The starting design is a minibinder of 80 residues, folded into three helices and set against a type IV secretion system protein from Enterobacteriaceae. Every structure and every statement about binding here comes from computational prediction, not from measurement.

Target sequence: MLTLNEATHEVQQVKLTRDQTSYGDEIDKFWLTQYVIHRESYDFYSVQVDYTAVGLMSTPNVAESYQSKFKGRNGLDKVLGDSETTRVKINSVILDKPHGVATIRFTTVRRVRSNPVDDQPQRWIAIMGYEYKSLAMNAEQRYVNPLGFRVTSYRVNPEVN

Starting binder sequence: MTDEEAEEMKEYLDEVADEVFEKFLEKAKKSGKKLSEKQIEILYKLLKMLVKTFVEYAKENDLEEALEEFAEKLKKLVEE

The predicted pose of the binder on its target:
């Protein structure tokens, strides 16, 4: 399972298939998986951290599509509060480095607080564009995102079994 | 890398992260940038989380060289 605290085993499988020409592949996979975890998880007690991370690691238009979910009194955090959580497990990461594109397969597990068991896991495929662009970064972005990692496009669809 | 080597690097980078964050706050103050206490807390948590998760990632993937380069890059931010 790939979470902020638990995600290492699945990433090891991806390492065994990658080209070892630089640290770039493993660094790409790290930033991409962290982004997906921040963006696709929900936990009331970490949502402000996750929201900030997604904003700092997104181009403006990619950030807006995410941030709009939290605007106003119908914002996701205001509607859900601590009534549920969604955890993310990264299943695989496949890089297309020449095009700055990655495919991330991941699983979400939703838990409604009043329910004694987790919901059925859902499987997803994220298609992500990414780049490193330090020249556009302000000081805040550099200290929490030193390589200038930015997601330039983000699309998630259910994985068909 | 061994569990003990990874834990030593985690402790080291945790200290470097504190230095990085102090430098960040110093530069923000000098530039006249005003950050709320909540913004400071969130950014600090993100930096510490980044260090912890990267060390765990590098340990589980046997990426000692990448971890050393990450540490060097982070340390250079202290020197800026």
């Amino acid at each position: 399972m790939l979470t902020l605290n638990e995600a290492t085993h699945e990433v090891q499988q991806v390492k065994l298939t990658r080209d070892q020409t630089s640290y770039g592949d493993e660094i790409d996979k790290f930033w991409l998986t962290q982004y997906v975890i921040h963006r696709e998880s929900y936990d009331f007690y970490s949502v402000q951290v996750d929201y900030t991370a997604v904003g700092l690691m997104s181009t403006p238009n990619v950030a807006e599509s995410y941030q709009s979910k939290f605007k106003g009194r119908n914002g996701l955090d205001k509607v859900l509060g601590d009534s549920e959580t969604t955890r993310v497990k990264i299943n695989s990461v496949i890089l297309d480095k020449p095009h700055g594109v990655a495919t991330i397969r991941f699983t979400t597990v939703r838990r409604v607080r009043s329910n004694p068991v987790d919901d059925q896991p859902q499987r997803w495929i994220a298609i992500m564009g990414y780049e490193y662009k330090s020249l556009a970064m302000n000081a805040e972005q550099r200290y929490v995102n030193p390589l200038g990692f930015r997601v330039t496009s983000y699309r998630v669809n259910p994985e068909v079994n | 890398m061994t569990d003990e080597e990874a834990e030593e690097m985690k402790e080291y980078l945790d200290e470097v992260a504190d230095e990085v964050f102090e430098k960040f706050l110093e530069k923000a103050k000098k530039s006249g940038k005003k950050l709320s206490e909540k913004q400071i807390e969130i950014l600090y948590k993100l930096l510490k989380m980044l260090v912890k998760t990267f060390v765990e990632y590098a340990k589980e993937n046997d990426l000692e060289e990448a971890l050393e380069e990450f540490a060097e890059k982070l340390k250079k931010l202290v020197e800026e």

The binder's second helix lies across the target's Phe30, Trp31, Val49, Thr52 and Ala53. Its first helix meets the target stretch from Ala139 to Tyr143, and its third reaches the target's Tyr23, Tyr143 and Leu147. Salt bridges join binder Lys33 to target Glu140 and binder Glu80 to target Arg142. Each variant is built from the best design so far, the incumbent, and compared with it. Substitutions always refer to the binder.

The first variant is F24K+Y57W. Phe24, in helix 1, touches target Ala139, Glu140 and Tyr143, while Tyr57, in helix 2, hydrogen-bonds to target Glu26 and leans on Phe30. The variant is expected to be a stronger binder and becomes the incumbent. In a shifted pose, Lys24 keeps only target Tyr143. Trp57 retains a hydrogen bond to the target's Glu26 backbone and spans Lys29 and Phe30, a surface that may suit its broader ring.

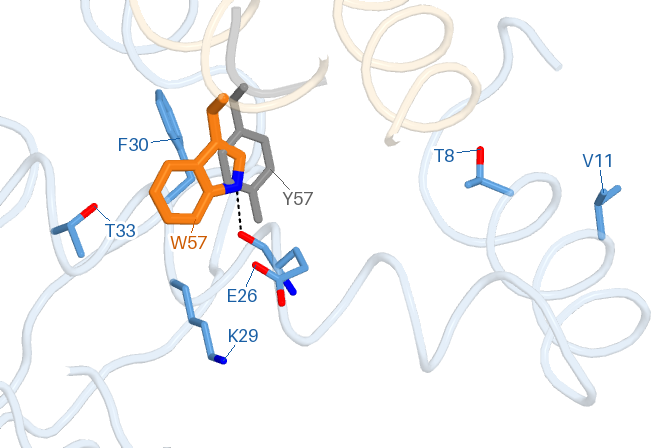
Y57W beside target Glu26, Lys29 and Phe30, with the old side chain gray, the new one orange and target residues blue. Dashes in these pictures mark polar contacts in a single prediction; a bond that most other predictions lack is treated as absent in the text.

K45M+F54Y+K73G alters side chains that touch target Val49, Ile27 and Phe30, and Leu147, respectively. The combination is predicted to be highly damaging. The pose moves, Met45 still meets target Val49, Tyr54 loses Ile27, and Gly73 has no steady contact. Glycine also tends to destabilize helices, making it a plausible culprit.

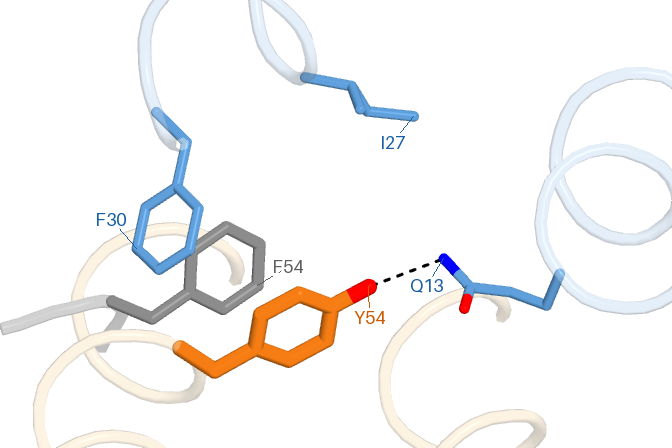
F54Y with target Ile27 and Phe30.

K24F restores the original residue where Lys24 touches target Tyr143. The prediction is a weaker binder. Phe24 regains target Glu140, but the binder resettles and Trp57 loses both target Lys29 and its backbone hydrogen bond. In this setting, lysine apparently allows a better seat for helix 2.

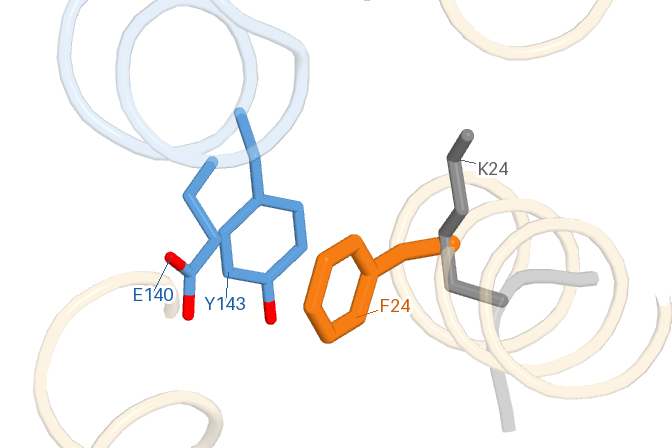
K24F near target Glu140 and Tyr143, with the old binder laid onto the new pose.

K24F+L43Y+L50W+E69L pairs that reversion with further substitutions. In helix 2, Leu43 touches target Glu140, and Leu50 meets Phe30, Trp31 and Val144; Glu69, in helix 3, has no steady partner. This set is predicted to be beneficial and is carried forward.

The pose shifts, and Trp50 now lies among target Trp31, Ala53, Leu56 and Met57 while hydrogen-bonding to His38. Tyr43 covers target Thr52, Leu56 and Val144, Leu69 finds Tyr23, and Phe24 touches Glu140, Tyr143 and Val144. Fuller coverage of nonpolar surface is the likely reason, though no single substitution can be credited.

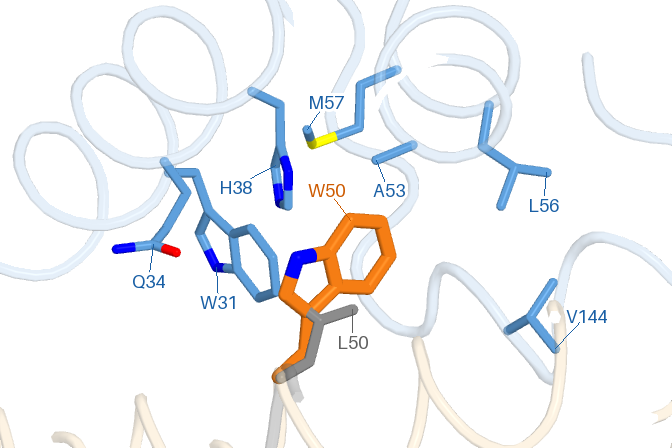
L50W among target Trp31, His38, Ala53, Leu56 and Met57.

T2S+Y43E changes Thr2, which has no steady target contact, and Tyr43, which covers target Thr52, Leu56 and Val144. A much weaker binder is expected. Ser2 likewise makes no steady contact, while Glu43 keeps only target Val144. Trading a ring for a carboxylate on this largely nonpolar patch probably accounts for the loss.

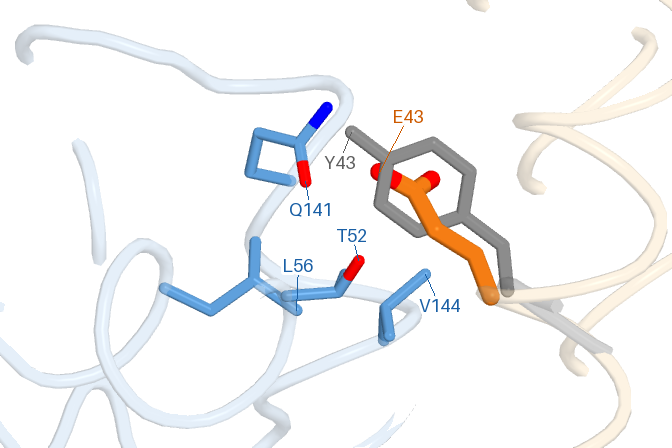
Y43E with target Thr52, Leu56 and Val144.

L77F enlarges a helix 3 residue that rests on target Arg142, Tyr143 and Pro146. It is predicted to be deleterious. Phe77 ends up against target Val144, Asn145 and Pro146, and binder Val20 and Lys23 both lose target Tyr143. The rigid ring seems to fit only by displacing the binder.

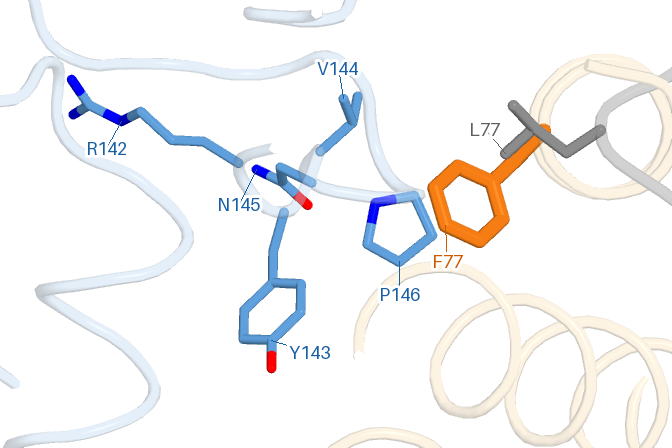
L77F beside the target stretch from Arg142 to Pro146.

K27V shortens a helix 1 side chain lying against target Glu140 and Tyr143. The substitution is predicted to be advantageous, giving a new incumbent. Val27 keeps both partners and adds target Ala139. A compact nonpolar group may fit this spot more snugly than a long, flexible lysine.

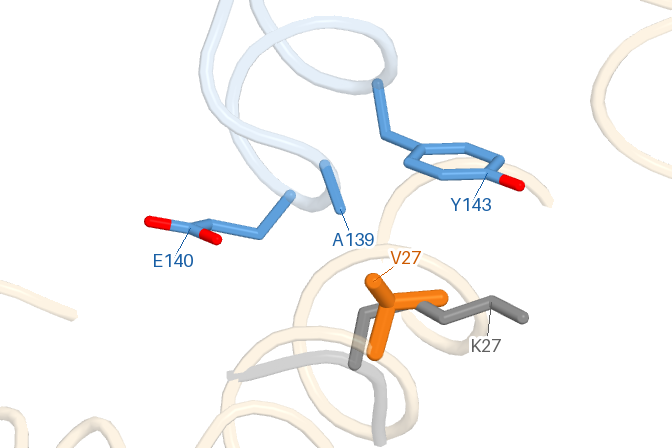
K27V with target Ala139, Glu140 and Tyr143.

In V20I+L77I, both original residues touch target Tyr143, and Leu77 also meets Pro146. This variant is expected to be a weaker binder. The isoleucines keep the same partners, and binder Ala66 loses target Ile27 some distance away. The contacts offer no clear explanation.

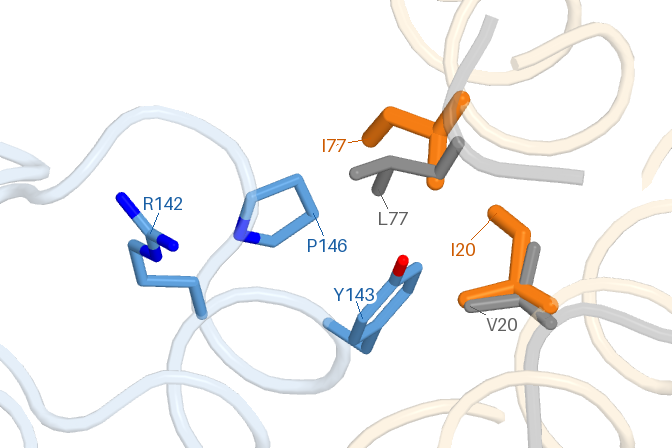
V20I and L77I around target Tyr143 and Pro146.

A28S+Y43H+T53Y+L74D involves all three helices. Ala28 touches target Glu140, Tyr43 covers Thr52, Leu56 and Val144, Thr53 meets Phe30, and Leu74 meets Pro146. Together the substitutions are predicted to be strongly deleterious. His43 hydrogen-bonds to target Glu140 and Tyr53 adds Gln34, but His43 gives up Thr52 and Val144, Ser28 loses its contact, and Asp74 only grazes Pro146. The polar gains apparently cannot repay the lost nonpolar contact.

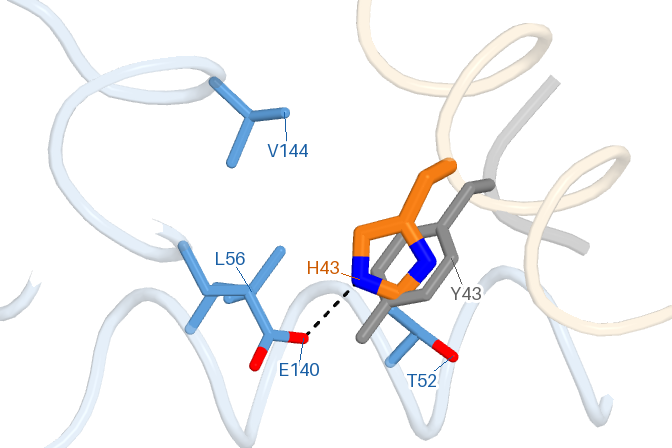
Y43H with target Thr52, Leu56, Glu140 and Val144.

F24Y adds a hydroxyl to the ring that sits against target Glu140, Tyr143 and Val144. The result is expected to be a far weaker binder. Tyr24 has the same neighbors, although binder Phe70 loses target Trp31. The contacts do not explain so large an effect; the hydroxyl may be crowded, or buried without a partner.

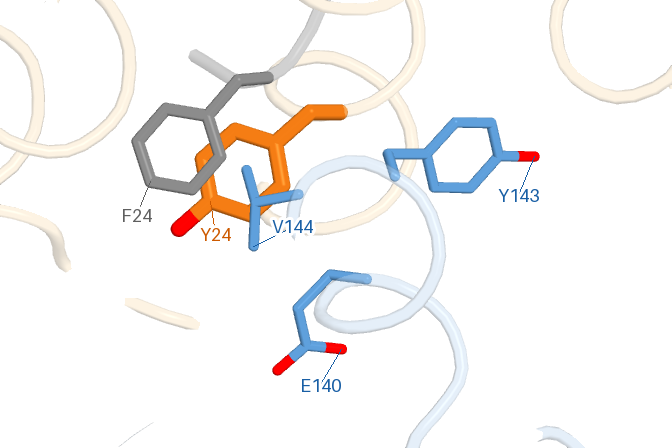
F24Y against target Glu140, Tyr143 and Val144.

W50I+E80Y replaces Trp50, lodged among target Trp31, His38, Ala53, Leu56 and Met57, and Glu80, which bonds to target Arg142 and Tyr143. The pair is predicted to be severely damaging. Ile50 reaches only target Trp31 and Val144, and Tyr80 has no steady contact. Isoleucine probably leaves the tryptophan's site underfilled and cannot hydrogen-bond to target His38, but the lost salt bridge may also contribute.

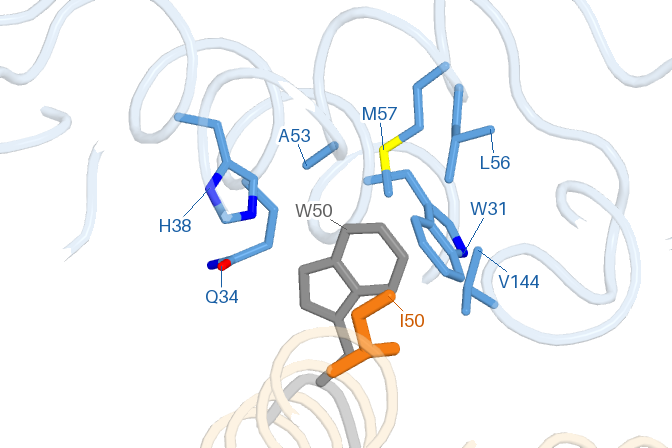
W50I with target Trp31, His38, Leu56 and Val144.

Y43E+W50N changes both helix 2 rings that meet target Leu56. The expectation is a much weaker binder. Asn50 hydrogen-bonds to the target's Val144 backbone but abandons the tryptophan's partners, and Glu43 sits close to the like-charged target Glu140. Repulsion and uncovered hydrophobic surface are both likely costs.

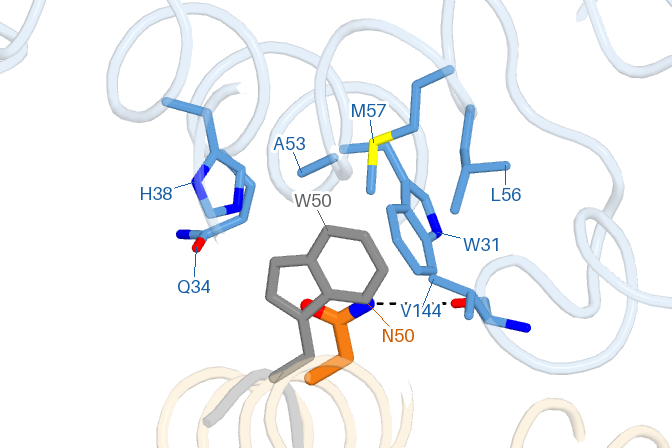
W50N with target Trp31, His38, Met57 and Val144.

I42M+L77F alters Ile42, which touches target Gln48, Val49 and Thr52, and Leu77, next to target Tyr143 and Pro146. It is predicted to be highly deleterious. Met42 loses target Thr52. Phe77 adds target Arg142, but binder Val20 again loses Tyr143, and Val27 leaves Ala139 and Glu140. The recurrence suggests that a ring at position 77 pushes helix 1 out of place.

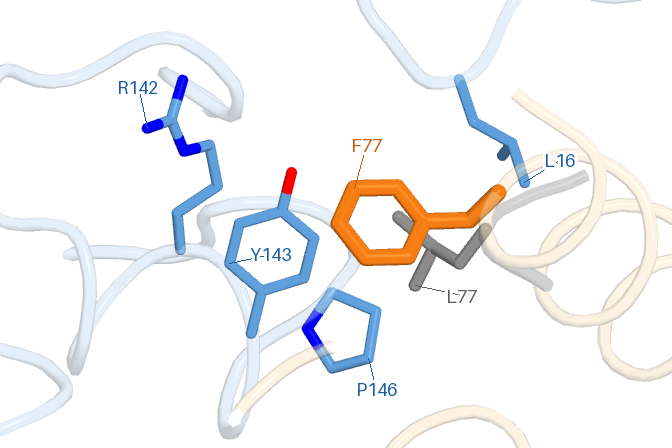
L77F near target Arg142, Tyr143 and Pro146, with the old binder laid onto the new pose.

E15K+F54Y+L77K changes Glu15, which has no steady target contact, Phe54, against target Ile27 and Phe30, and Leu77, against target Tyr143 and Pro146. This variant is expected to be a stronger binder and takes over as the incumbent. Lys15 stays clear of the target, Tyr54 meets target Phe30 and Trp31, and Lys77 adds Arg142 to the leucine's partners. Binder Leu47 gains target Val144, while Glu80 loses its salt bridge.

Lysine's flexible stem may follow this surface better than a ring does, although the credit cannot be divided. F54Y also appeared in an earlier losing combination, which shows why a grouped result is no verdict on each member.

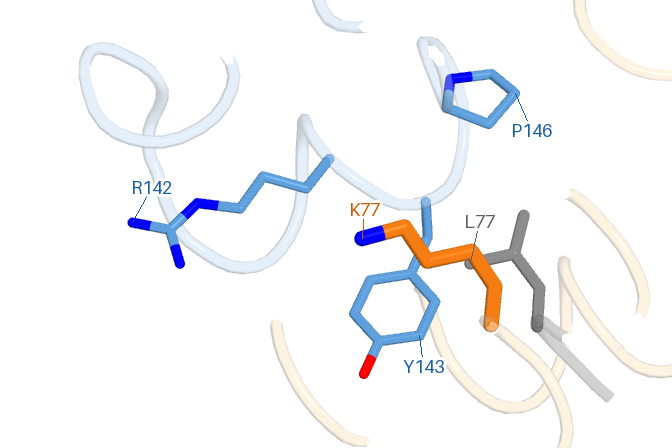
L77K with target Arg142, Tyr143 and Pro146.

V20F+M49K+K77Q replaces Val20, against target Tyr143, Met49, which grazes target His38 and Val49, and Lys77, along target Arg142, Tyr143 and Pro146. The set is predicted to be very damaging. Phe20 adds target Pro146, but Gln77 only brushes the lysine's partners and Lys49 hardly reaches His38. Binder Val27 and Ala28 lose target Glu140, so the added bulk at position 20 may be lifting helix 1.

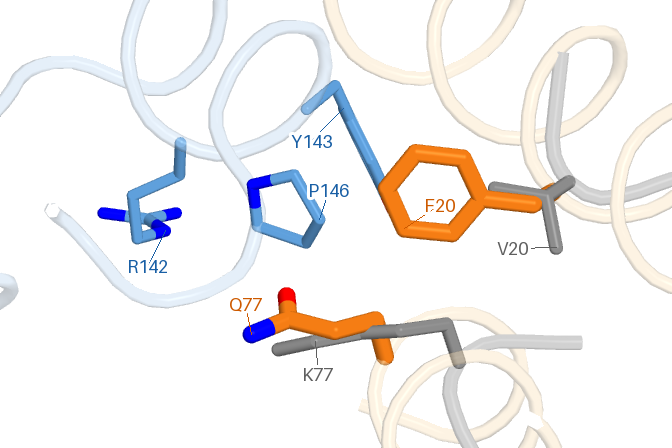
K77Q and V20F around target Arg142, Tyr143 and Pro146, with the old binder laid onto the new pose.

In L47M+Y54H+L69W+F70H, the original residues touch target Val144, Phe30 and Trp31, Tyr23, and Trp31, respectively. A weaker binder is expected. Met47 and His54 keep their partners and Trp69 adds target Ile27 and Leu147, but His70 has no steady contact and Trp50 loses target His38 and Ala53. Looser packing around target Trp31 may outweigh the gains.

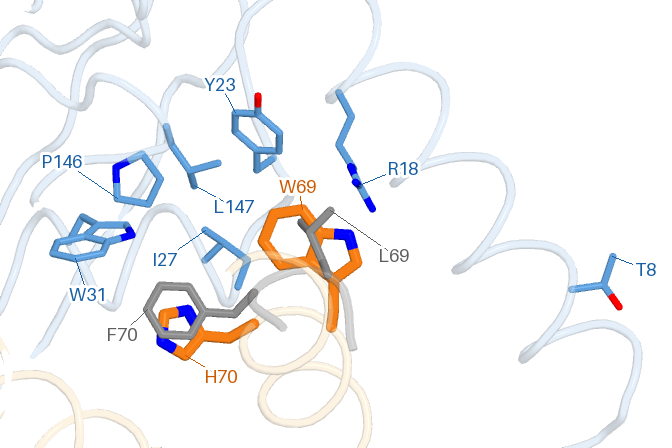
L69W and F70H with target Tyr23, Ile27, Trp31 and Leu147.

A66M+K73H changes helix 3 where Ala66 touches target Ile27 and Lys73 lies along target Tyr23 and Leu147. The pair is predicted to be deleterious. Met66 adds target Tyr23, and His73 hydrogen-bonds to the Pro146 backbone. Meanwhile binder Trp50 loses target His38 and Leu56, and Leu47 loses Val144, suggesting that gains at the edge come at the expense of the center.

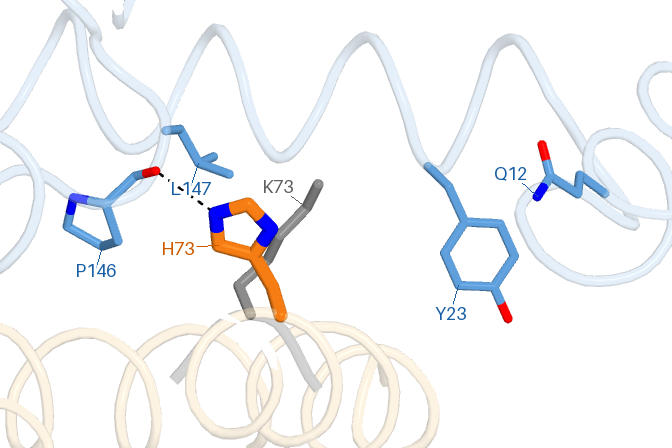
K73H with target Tyr23, Pro146 and Leu147.

The best design overall differs from the start by E15K+K27V+L43Y+L50W+F54Y+Y57W+E69L+L77K, with position 24 back at phenylalanine. It is expected to be a much stronger binder than the starting design, and its interface is predicted with confidence.

Final binder sequence: MTDEEAEEMKEYLDKVADEVFEKFLEVAKKSGKKLSEKQIEIYYKLLKMWVKTYVEWAKENDLEEALELFAEKLKKKVEE

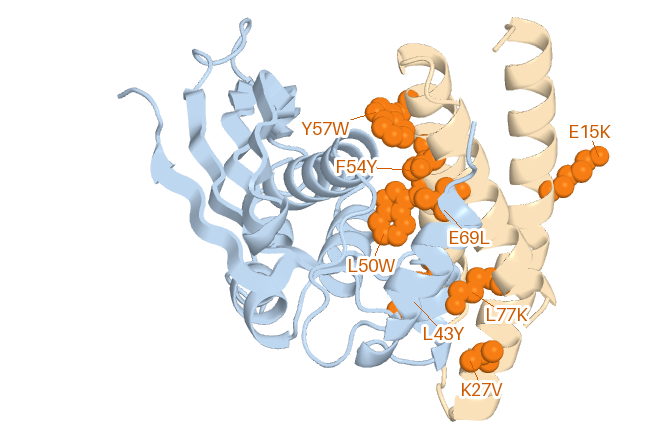
The whole final complex, with the target pale blue, the binder pale orange and side chains that differ from the start shown as orange spheres.

For this target, the predictions favor large aromatic side chains along the binder's second helix. Tryptophan at position 50 fills the site formed by target Trp31, Ala53, Leu56 and Met57 and hydrogen-bonds to His38. Tyrosine at 43 covers target Thr52, Leu56 and Val144, while Tyr54 and Trp57 meet target Phe30. Binder Ile42 and Leu46 extend the nonpolar face over target Val49, and Leu69 and Phe70 reach target Tyr23 and Trp31. Along the target stretch from Ala139 to Pro146, close fit appears to matter more than size: valine at binder positions 20 and 27, phenylalanine at 24 in the final pose, and a flexible lysine at 77.

The predictions disfavor tyrosine at binder position 24 and phenylalanine at 77, each tested alone. Grouped substitutions also argue against acidic or smaller polar residues at 43, smaller residues at 50, glycine at 73, and extra bulk at the edges that draws Trp50 away from its partners.